Mutations in an antibody Fv modelled against a DUF4325 domain-containing protein

The starting design is an antibody Fv placed against a DUF4325 domain-containing protein from Gammaproteobacteria. Every structure and binding outcome here is computed, and none is measured.

Target sequence: MNSHKTIPVTTEFHPRPKGRYAKDAPGCEKSSGEVFRKQCLVPALREFDSVLVDLTGYNRYGRSFLDEAFGGLISREHFTKAELDKKLTVKHDDVESFISIINERIISAEENRLKE

Starting design: VH: EVKLHQSGAELVNPGASVKISCKAPGYDIADDFLEWVKQRPGHGLEWIGEIFSYVGIINYNEKFKDKATFTADTSSNTAYMQLSSLTSDDSAVYYCAKFDEAYWGQGTTVTVSS VL: DIELTQSPSSMYASLGERVTITCKASQDVNNGINWFQQKPGKSPKTLIYHTDDLIDGVPSRFSGSGSGQDYSLIISSLEFEDMGIYYCLQGDKKTLTFGGGTKLELK

A model of the two together, with the target as the first chain:
């Protein structure tokens, strides 16, 4: 049976995500890409067959957040791009450029993994 | 201490252009939205627009789309705002800022001579 | 464009008083209100983002609340260093807009 999880980021994680690491600045222990990856993304990807991450509701995601959250699935958590292609979908109803950032960061992390 | 550092005050003739710089030592200015704000003497704050240069997002307030041009130079980690066709209404303090980060530049005063 | 109306435009208050400044949006801004303080001759300073998230280092006497179109900044017990001009900003729409400001002066 195929299980599915949807993560509405602004309501289930943080209304205004920011930062790369938990220790970057005050508030990043609750809002950063590292924390989102560890608390939300990895558990969902390990438990469910498919995961939809819905970024809609906030239009100011920075590159550092998106890179650490999604690129970090490969560079920090050792998923492969092939696994993510099967399991992970990301959307933002208002700003497609965030999806482009995420795809580019995943590709970059996969290229670095294959060189090692 | 990471702060936004702006270029110095400008005294310029009507009809000229001016280019204001904003530097962010200690972090990559291209990795997030950078905001530009105008404040005329005795007036409130007015949003000019923003740039997220890593992905090429530039949003202008409609009032400033023919006045302001945003660019960034990733090699020097510097953002720029050019103001063109200056008039006395353009005399103001101009700020760069990251609204969610408690970071504001010190401001750049532009004075358009009469 | 969304208009933000701040009330009052100016006010006097005594040390230790509770101060409330309001920001009314012309349409629902989905809690996307930030608050700034500007002291004479200084750059603005961010106090609160997203309605009620206090920026680190800002005194706990500051708080924010609201939803939909109606938002407030609250100073629970006014101190001398709180004098200045306060601005709200909506960040929900493509065009960001500031309120007109509220000047806070010692009575």
């Amino acid at each position: 049976m195929n299980s599915h999880k949807t993560i509405p980021v602004t309501t289930e994680f943080h209304p205004r995500p920011k930062g790369r690491y938990a220790k970057d600045a005050p508030g990043c222990e609750k809002s950063s890409g590292e924390v989102f990856r560890k608390q939300c993304l990895v558990p969902a990807l390990r438990e469910f067959d498919s995961v939809l991450v819905d970024l809609t509701g906030y239009n100011r995601y920075g590159r550092s957040f998106l890179d650490e959250a999604f690129g970090g699935l490969i560079s920090r958590e050792h998923f492969t791009k092939a696994e993510l292609d099967k399991k992970l979908t990301v959307k933002h109803d208002d700003v497609e450029s965030f999806i482009s950032i995420i795809n580019e960061r995943i590709i970059s992390a996969e290229e670095n993994r294959l060189k090692e | 201490e990471v702060k936004l550092h702006q270029s110095g005050a400008e005294l310029v003739n009507p009809g000229a252009s001016v280019k204001i710089s904003c530097k962010a030592p200690g972090y990559d200015i291209a990795d997030d939205f950078l905001e530009w704000v105008k404040q005329r003497p005795g007036h409130g704050l007015e949003w000019i627009g923003e740039i997220f240069s890593y992905v090429g997002i530039i949003n202008y307030n409609e009032k400033f789309k023919d006045k302001a041009t945003f660019t960034a130079d990733t090699s020097s980690n510097t953002a720029y705002m050019q103001l063109s066709s200056l008039t006395s209404d353009d005399s103001a303090v101009y700020y760069c800022a990251k609204f969610d980060e408690a970071y504001w530049g010190q401001g750049t005063t532009v004075t358009v001579s009469s | 464009d969304i208009e933000l109306t701040q009330s009052p435009s100016s006010m006097y208050a005594s040390l230790g008083e509770r101060v409330t400044i309001t920001c009314k949006a012309s349409q629902d801004v989905n809690n996307g209100i930030n608050w700034f303080q500007q002291k004479p001759g200084k750059s603005p300073k961010t106090l609160i983002y997203h309605t009620d998230d206090l920026i680190d280092g800002v005194p706990s006497r500051f708080s924010g609340s609201g939803s939909g179109q109606d938002y407030s900044l609250i100073i629970s017990s006014l101190e001398f260093e709180d004098m200045g001009i306060y601005y709200c900003l909506q960040g929900d729409k493509k065009t960001l807009t500031f309120g007109g400001g509220t000047k806070l002066e010692l009575k």

Numbering runs sequentially along each chain, with no antibody scheme. Binder residues are marked VH or VL, and unmarked residues belong to the target.

VH covers a loop and the helices beside it. In CDR-H1, VH Asp31 forms a salt bridge with Arg63 and VH Phe33 rests on Arg60. In CDR-H2, VH Glu50 pairs with Arg60, while VH Phe52, Tyr54, Val55 and Ile57 spread over Gly62, Arg63, Ser97, Ile101 and Glu104. VL lies against the loop residues Pro15, Arg16, Lys18 and Pro26. Each trial mutates the best design so far, the incumbent, and is compared with it.

Trial 1. VH Asp31Gln is expected to give a much weaker binder. The aspartate lies against helical Arg63, holding it by a salt bridge and a hydrogen bond between backbones. Glutamine is longer and uncharged, and the mutant finds no reliable placement on the target, which suggests that the charge pair helps anchor CDR-H1.

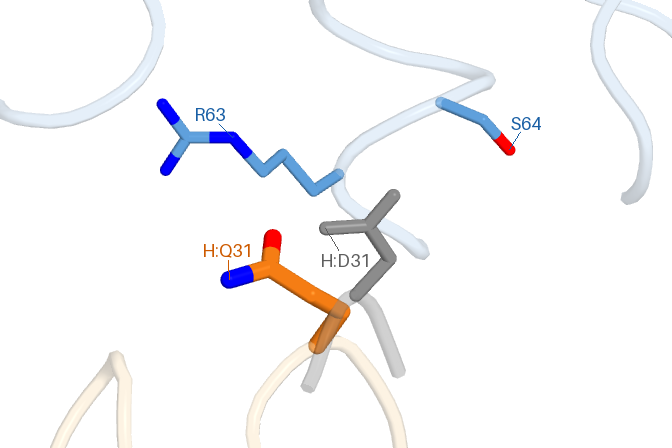
Close-up of VH Asp31Gln with Arg63 and Ser64, showing the old side chain in gray, the new one in orange and target residues in blue. Only one of the repeated predictions is pictured each time, with dashes for its possible hydrogen bonds; only those that persist from model to model count as bonds in the text.

Trial 2. With VH Phe52Trp and VL Asp92Glu together, predicted affinity falls sharply. VH Phe52 sits on Gly62, Arg63 and Ile101, whereas VL Asp92, in CDR-L3, has no lasting contact. The double mutant's binding mode is unresolved. A larger ring may crowd the site, but neither mutation can be singled out.

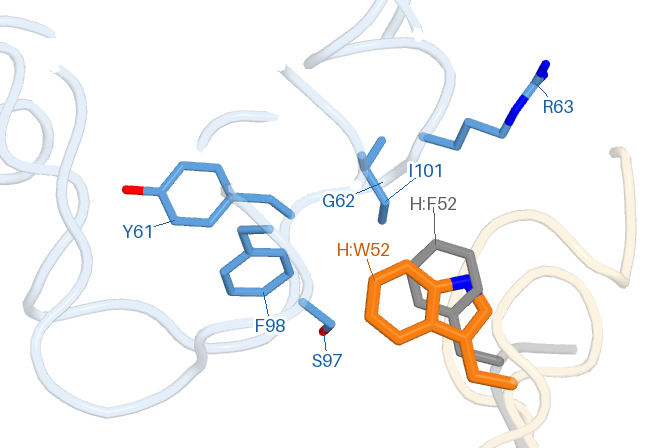
Close-up of VH Phe52Trp with Tyr61, Gly62, Arg63, Ser97, Phe98 and Ile101.

Trial 3. VL Asp92Tyr is predicted to destabilize the complex severely. The aspartate has no steady partner to lose, yet with tyrosine the Fv no longer docks convincingly. The contacts offer no explanation, though the ring may be too bulky here.

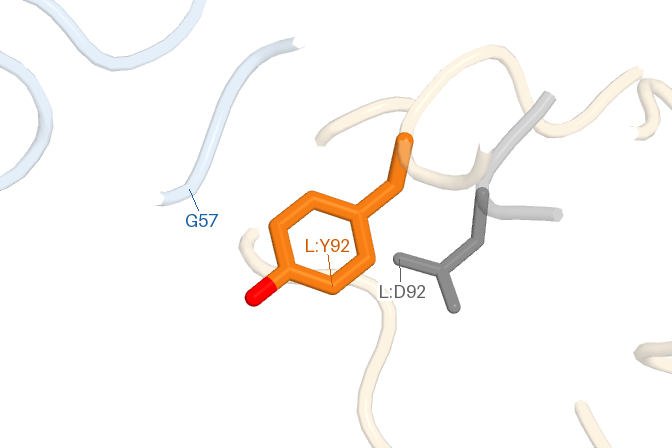
Close-up of VL Asp92Tyr with Gly57.

Trial 4. VL Asp92Asn is expected to make a stronger binder. Unlike the aspartate, the asparagine lies against Arg16 and hydrogen-bonds to it, and the backbones of VL Lys93 and Lys94 gain hydrogen bonds to Arg60. Tyrosine also removes the charge, so the likelier advantage is a compact, neutral amide that lets CDR-L3 settle against both arginines. This design becomes the incumbent.

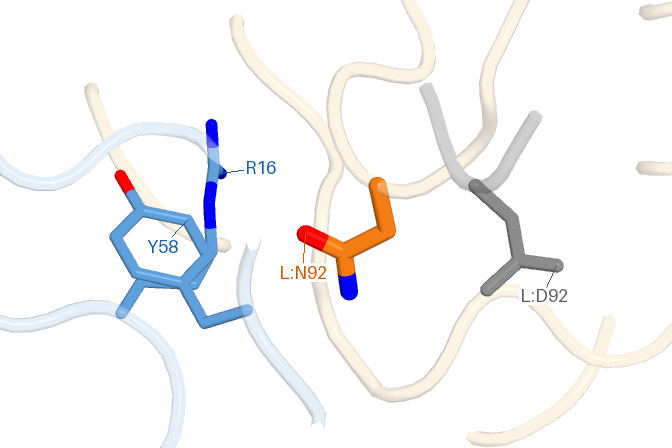
Close-up of VL Asp92Asn with Arg16 and Tyr58.

Trial 5. Combining VH Tyr54His with VL Gly32Leu lowers predicted affinity steeply. VH Tyr54 hydrogen-bonds to Arg63 and Glu104 and leans on Arg63 and Ile101, while VL Gly32, in CDR-L1, only grazes Arg16. No dependable model of the complex emerges. Histidine may fall short of the tyrosine's partners, or leucine may not fit in the glycine's place.

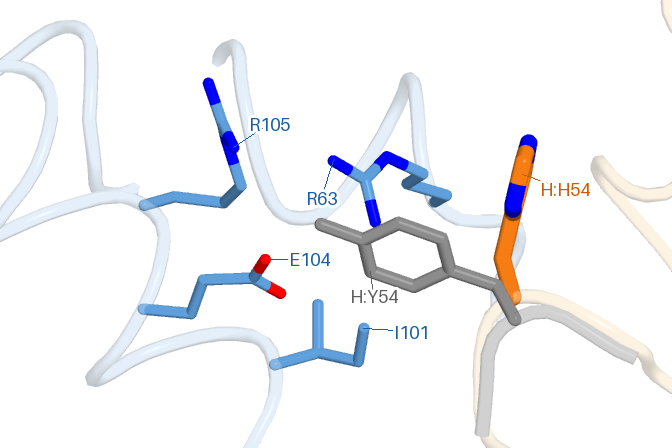
Close-up of VH Tyr54His with Arg63, Ile101, Glu104 and Arg105.

Trial 6. VH Glu50Gln is predicted to destabilize the complex greatly. The glutamate forms a salt bridge with Arg60, and the glutamine mutant's position on the target is uncertain. Because the two side chains are nearly the same shape, the missing charge is the probable cause.

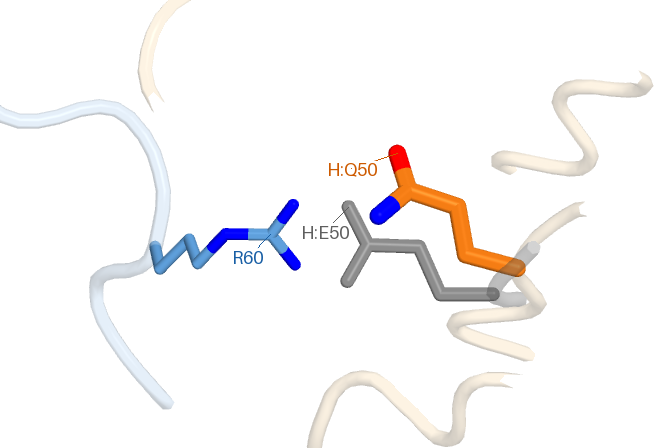
Close-up of VH Glu50Gln with Arg60.

Trial 7. A far weaker binder is expected from VH Asp31Ser. Serine is small and polar but cannot replace the salt bridge to Arg63, and no credible docking results. With glutamine faring similarly, polarity alone appears insufficient.

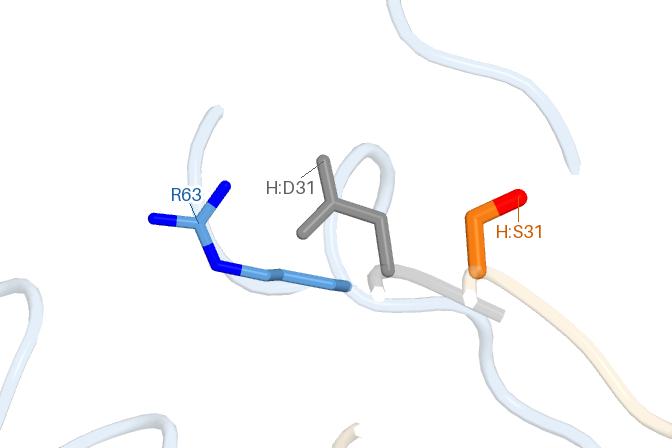
Close-up of VH Asp31Ser with Arg63.

Trial 8. Predicted affinity drops heavily with VH Asp32Leu. This CDR-H1 aspartate only brushes Arg60 and Gly62, yet leucine leaves the binding mode in doubt. Such light contact does not explain the loss. The aspartate may support the loop's shape or complement the nearby positive charge.

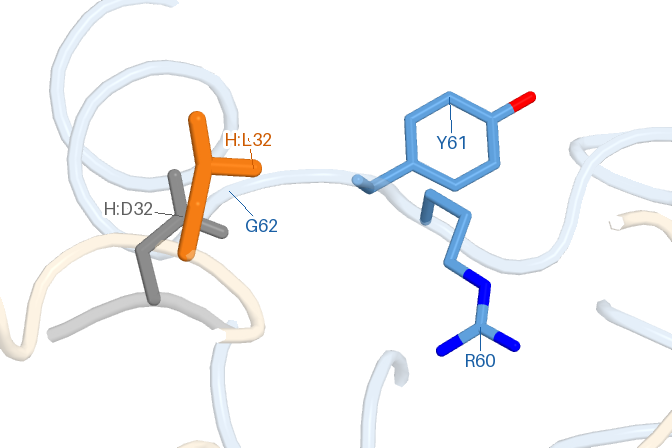
Close-up of VH Asp32Leu with Arg60, Tyr61 and Gly62.

Trial 9. VH Asp31Glu is expected to be a weaker binder. The backbone hydrogen bond to Arg63 survives, but the salt bridge does not. The penalty is milder than for glutamine or serine, suggesting that negative charge helps and that aspartate's shorter reach places it best.

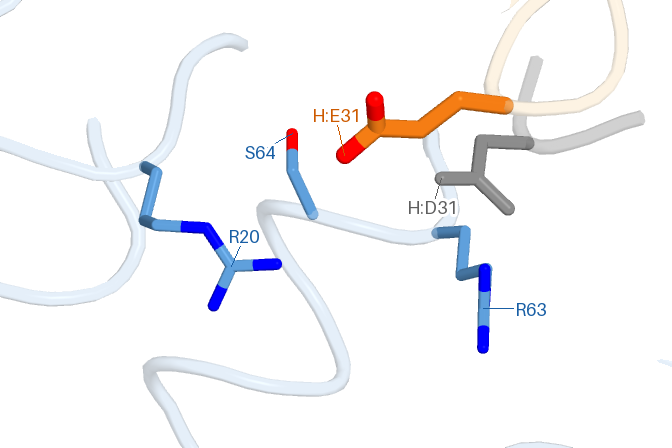
Close-up of VH Asp31Glu with Arg20, Arg63 and Ser64.

Trial 10. VL Lys93Gly raises predicted affinity substantially. Lysine and glycine make the same backbone hydrogen bond to Arg60, so the contacts do not account for the gain. Glycine may let CDR-L3 bend more comfortably, or it may help to shed a positive charge near an arginine-rich surface. The mutation joins VL Asn92 in the incumbent.

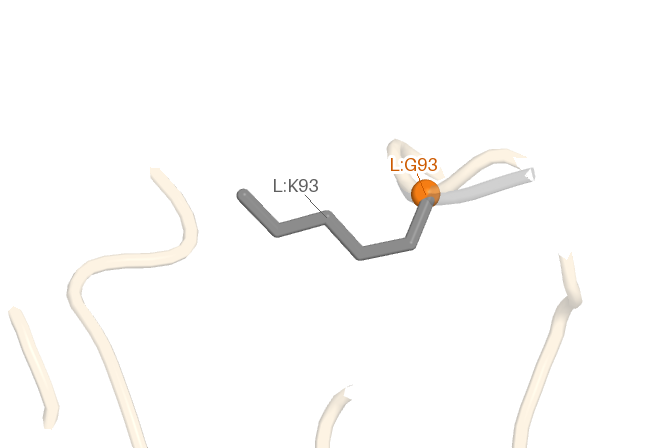
Close-up of VL Lys93Gly, with no target residue near enough to be drawn.

Trial 11. VH Glu50Gln, now made in the new incumbent, is again predicted to destabilize the complex severely. Here the glutamate both rests against Arg60 and pairs with its charge, and glutamine again yields no trustworthy placement. The improved CDR-L3 apparently cannot compensate for this salt bridge.

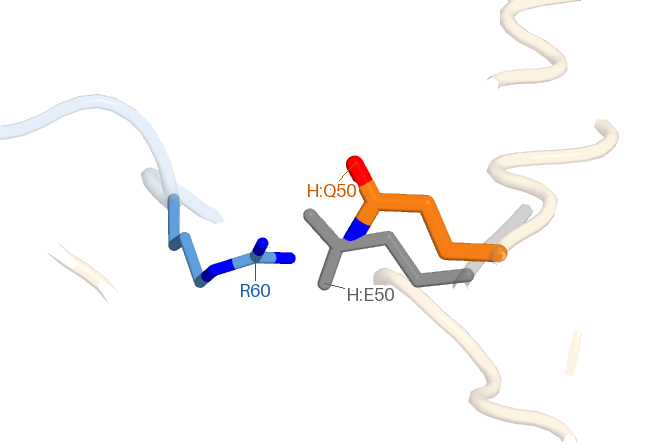
Close-up of VH Glu50Gln with Arg60.

Trial 12. With VH Phe33Ile, predicted affinity falls a long way. The phenylalanine spans Arg60 and Phe98, but isoleucine reaches only Arg60. VH Phe52 and Tyr54 both leave Ile101, gaining contacts along the loop from Arg60 to Gly62, and VH Asp31 stops packing against Arg63. A broad aromatic ring at VH 33 seems to keep the heavy chain seated across loop and helix.

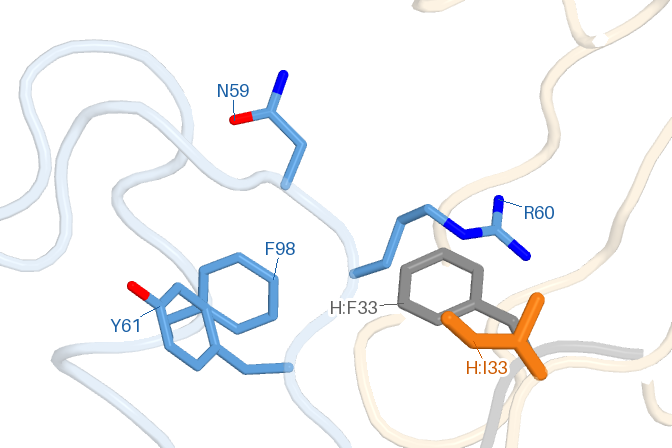
Close-up of VH Phe33Ile with Asn59, Arg60, Tyr61 and Phe98.

Trial 13. VH Tyr54Trp is expected to bind much more weakly. Tryptophan still covers Arg63 and Ile101 and adds Arg105, but the hydrogen bonds to Arg63 and Glu104 disappear. Although VH Ile57 gains Phe98, packing is lost between VH Phe52 and Ile101, VL Asp53 and Gly27, and VL Asn92 and Arg16. Extra ring surface is apparently a poor exchange for tyrosine's hydroxyl and fit.

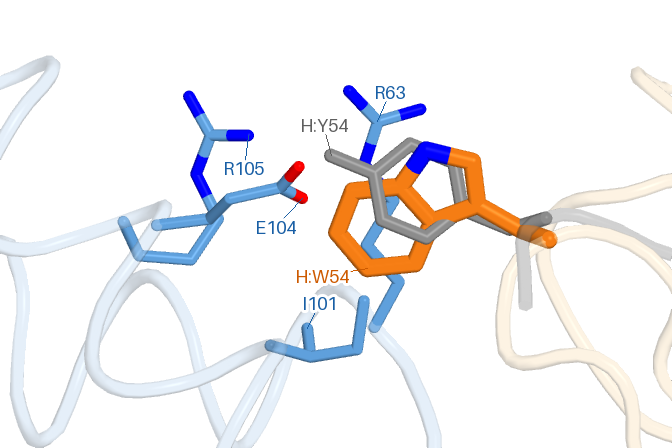
Close-up of VH Tyr54Trp with Arg63, Ile101, Glu104 and Arg105.

Trial 14. VH Phe33Trp with VH Asp100Ser is predicted to stabilize the complex. Tryptophan keeps the packing on Arg60 and Phe98 and adds hydrogen bonding to the backbone of Arg60 and Tyr61. In CDR-H3, serine retains the aspartate's backbone hydrogen bond to Lys18 but not its packing. Elsewhere, VH Phe52 gains Phe98 and VL His50 trades contact with Pro15 for a hydrogen bond to Arg16, while VL Tyr49 loses its bond to the Arg16 backbone and VH Asp31 its packing on Arg63. The indole, which can donate a hydrogen bond as phenylalanine cannot, is a plausible contributor, but neither mutation is tested alone. Both enter the incumbent.

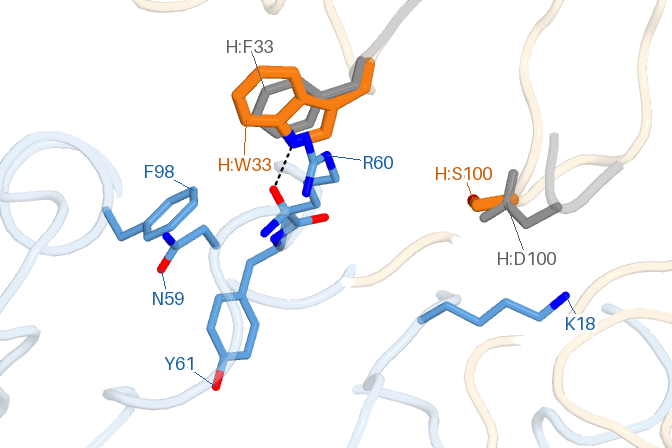
Close-up of VH Phe33Trp and VH Asp100Ser with Lys18, Asn59, Arg60, Tyr61 and Phe98.

Trial 15. Predicted affinity falls with VL Gly91Ser. Either residue makes only glancing contact with Arg16 and Arg60, but the surroundings change. Arg16 loses its hydrogen bond to VL Asn34 and its packing with framework residue VL Tyr49, bonding instead to the backbones of VL Val29 and Asn30. Even a small side chain here may displace the arginine.

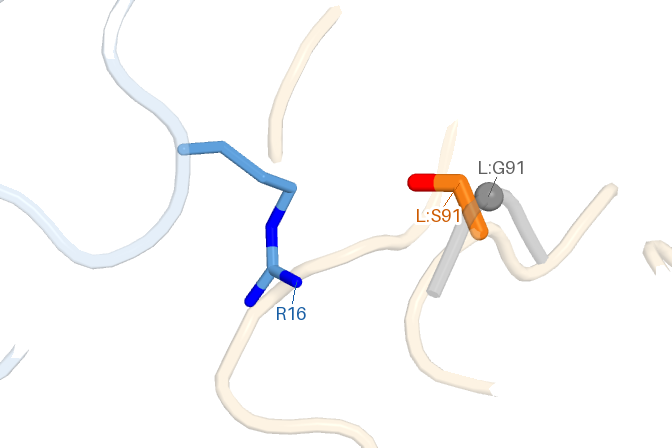
Close-up of VL Gly91Ser with Arg16.

Trial 16. VH Phe52Arg is predicted to be strongly destabilizing. The phenylalanine lies among Gly62, Arg63, Phe98 and Ile101, and no settled binding mode is found with arginine. A flexible cation probably suits neither this largely hydrophobic patch nor the neighboring Arg63.

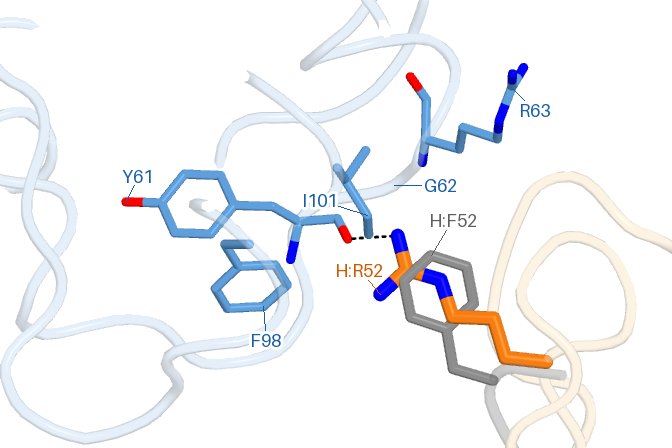
Close-up of VH Phe52Arg with Tyr61, Gly62, Arg63, Phe98 and Ile101.

Trial 17. VL Asn30Ser together with VL Gly93Lys is expected to give a far weaker binder. VL 30 just skims Pro15 as either residue, while the restored lysine loses glycine's backbone hydrogen bond to Arg60. VH Asp31 regains packing on Arg63, but VL His50 loses its bond to Arg16, VL Asn92 its packing there, and VL Asp53 its contact with Gly27. Trial 10 makes the lysine the likelier cause, although serine may contribute.

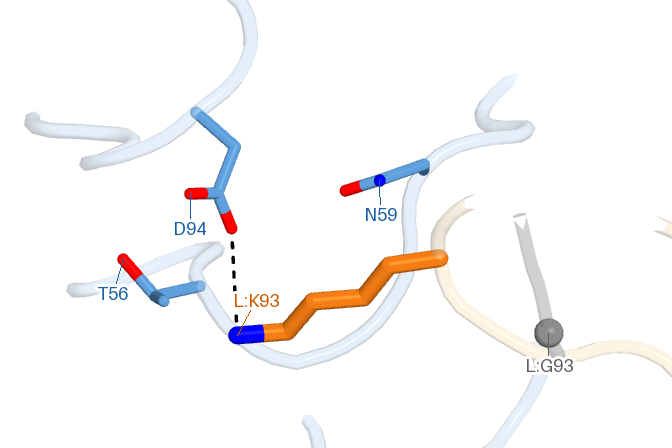
Close-up of VL Gly93Lys with Thr56, Asn59 and Asp94, the old binder being laid onto the new pose.

Trial 18. VL Asp56Ala leaves predicted affinity essentially unchanged. The CDR-L2 aspartate rests on Pro26, which alanine scarcely reaches, and VL Asn92 also loses its contacts with Arg16. The Pro26 contact appears dispensable, and the benefit of VL Asn92 may not rest on Arg16 alone. The incumbent keeps its aspartate.

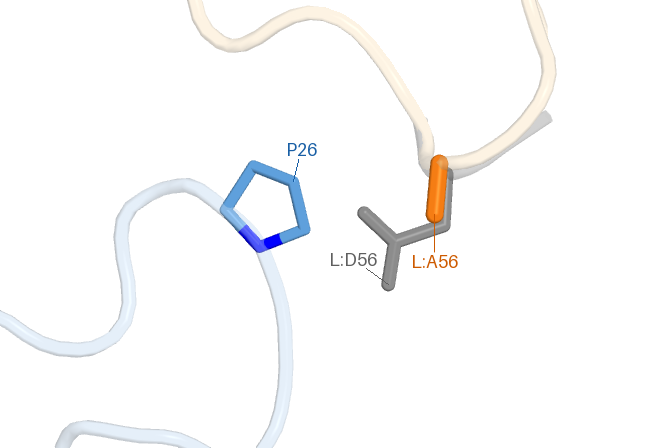
Close-up of VL Asp56Ala with Pro26.

The best design overall is that of trial 14, carrying VH Phe33Trp, VH Asp100Ser, VL Asp92Asn and VL Lys93Gly. Its interface is modelled with confidence, and it is expected to be a much stronger binder than the starting design.

Final design: VH: EVKLHQSGAELVNPGASVKISCKAPGYDIADDWLEWVKQRPGHGLEWIGEIFSYVGIINYNEKFKDKATFTADTSSNTAYMQLSSLTSDDSAVYYCAKFSEAYWGQGTTVTVSS VL: DIELTQSPSSMYASLGERVTITCKASQDVNNGINWFQQKPGKSPKTLIYHTDDLIDGVPSRFSGSGSGQDYSLIISSLEFEDMGIYYCLQGNGKTLTFGGGTKLELK

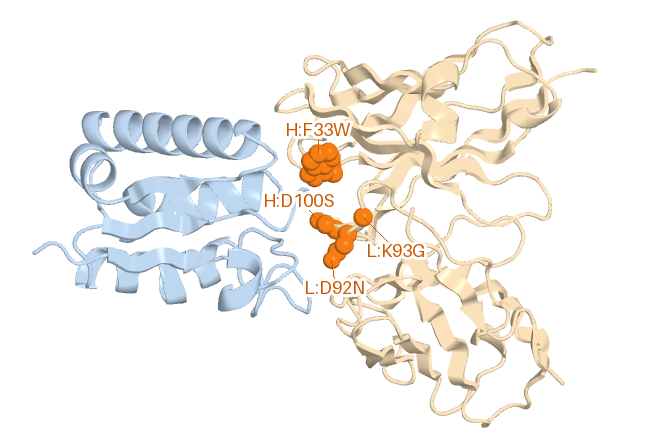
The whole final complex, with the target in pale blue, the binder in pale orange and side chains that differ from the start as orange spheres.

The predictions favor a binder that meets Arg60 and Arg63 with well-placed acids, glutamate at VH 50 and aspartate at VH 31, with aspartate also kept at VH 32. They favor aromatic rings across the loop and helices. VH 33 needs one that spans Arg60 and Phe98, with tryptophan preferred when accompanied by VH Ser100. Phenylalanine at VH 52 covers Phe98 and Ile101, and tyrosine at VH 54 bonds to Arg63 and Glu104.

On VL, the predictions favor a compact CDR-L3 of Gly91, Asn92 and Gly93, which offers backbone to Arg60 and leaves Arg16 among VL Asn34, Tyr49 and His50. VL 56 tolerates alanine. They disfavor neutralizing the VH 31, 32 or 50 acids, lengthening VH Asp31, placing a cation at VH 52 or VL 93, swapping the VH 33 ring for isoleucine, and adding bulk at VH 54, VL 91 or VL 92.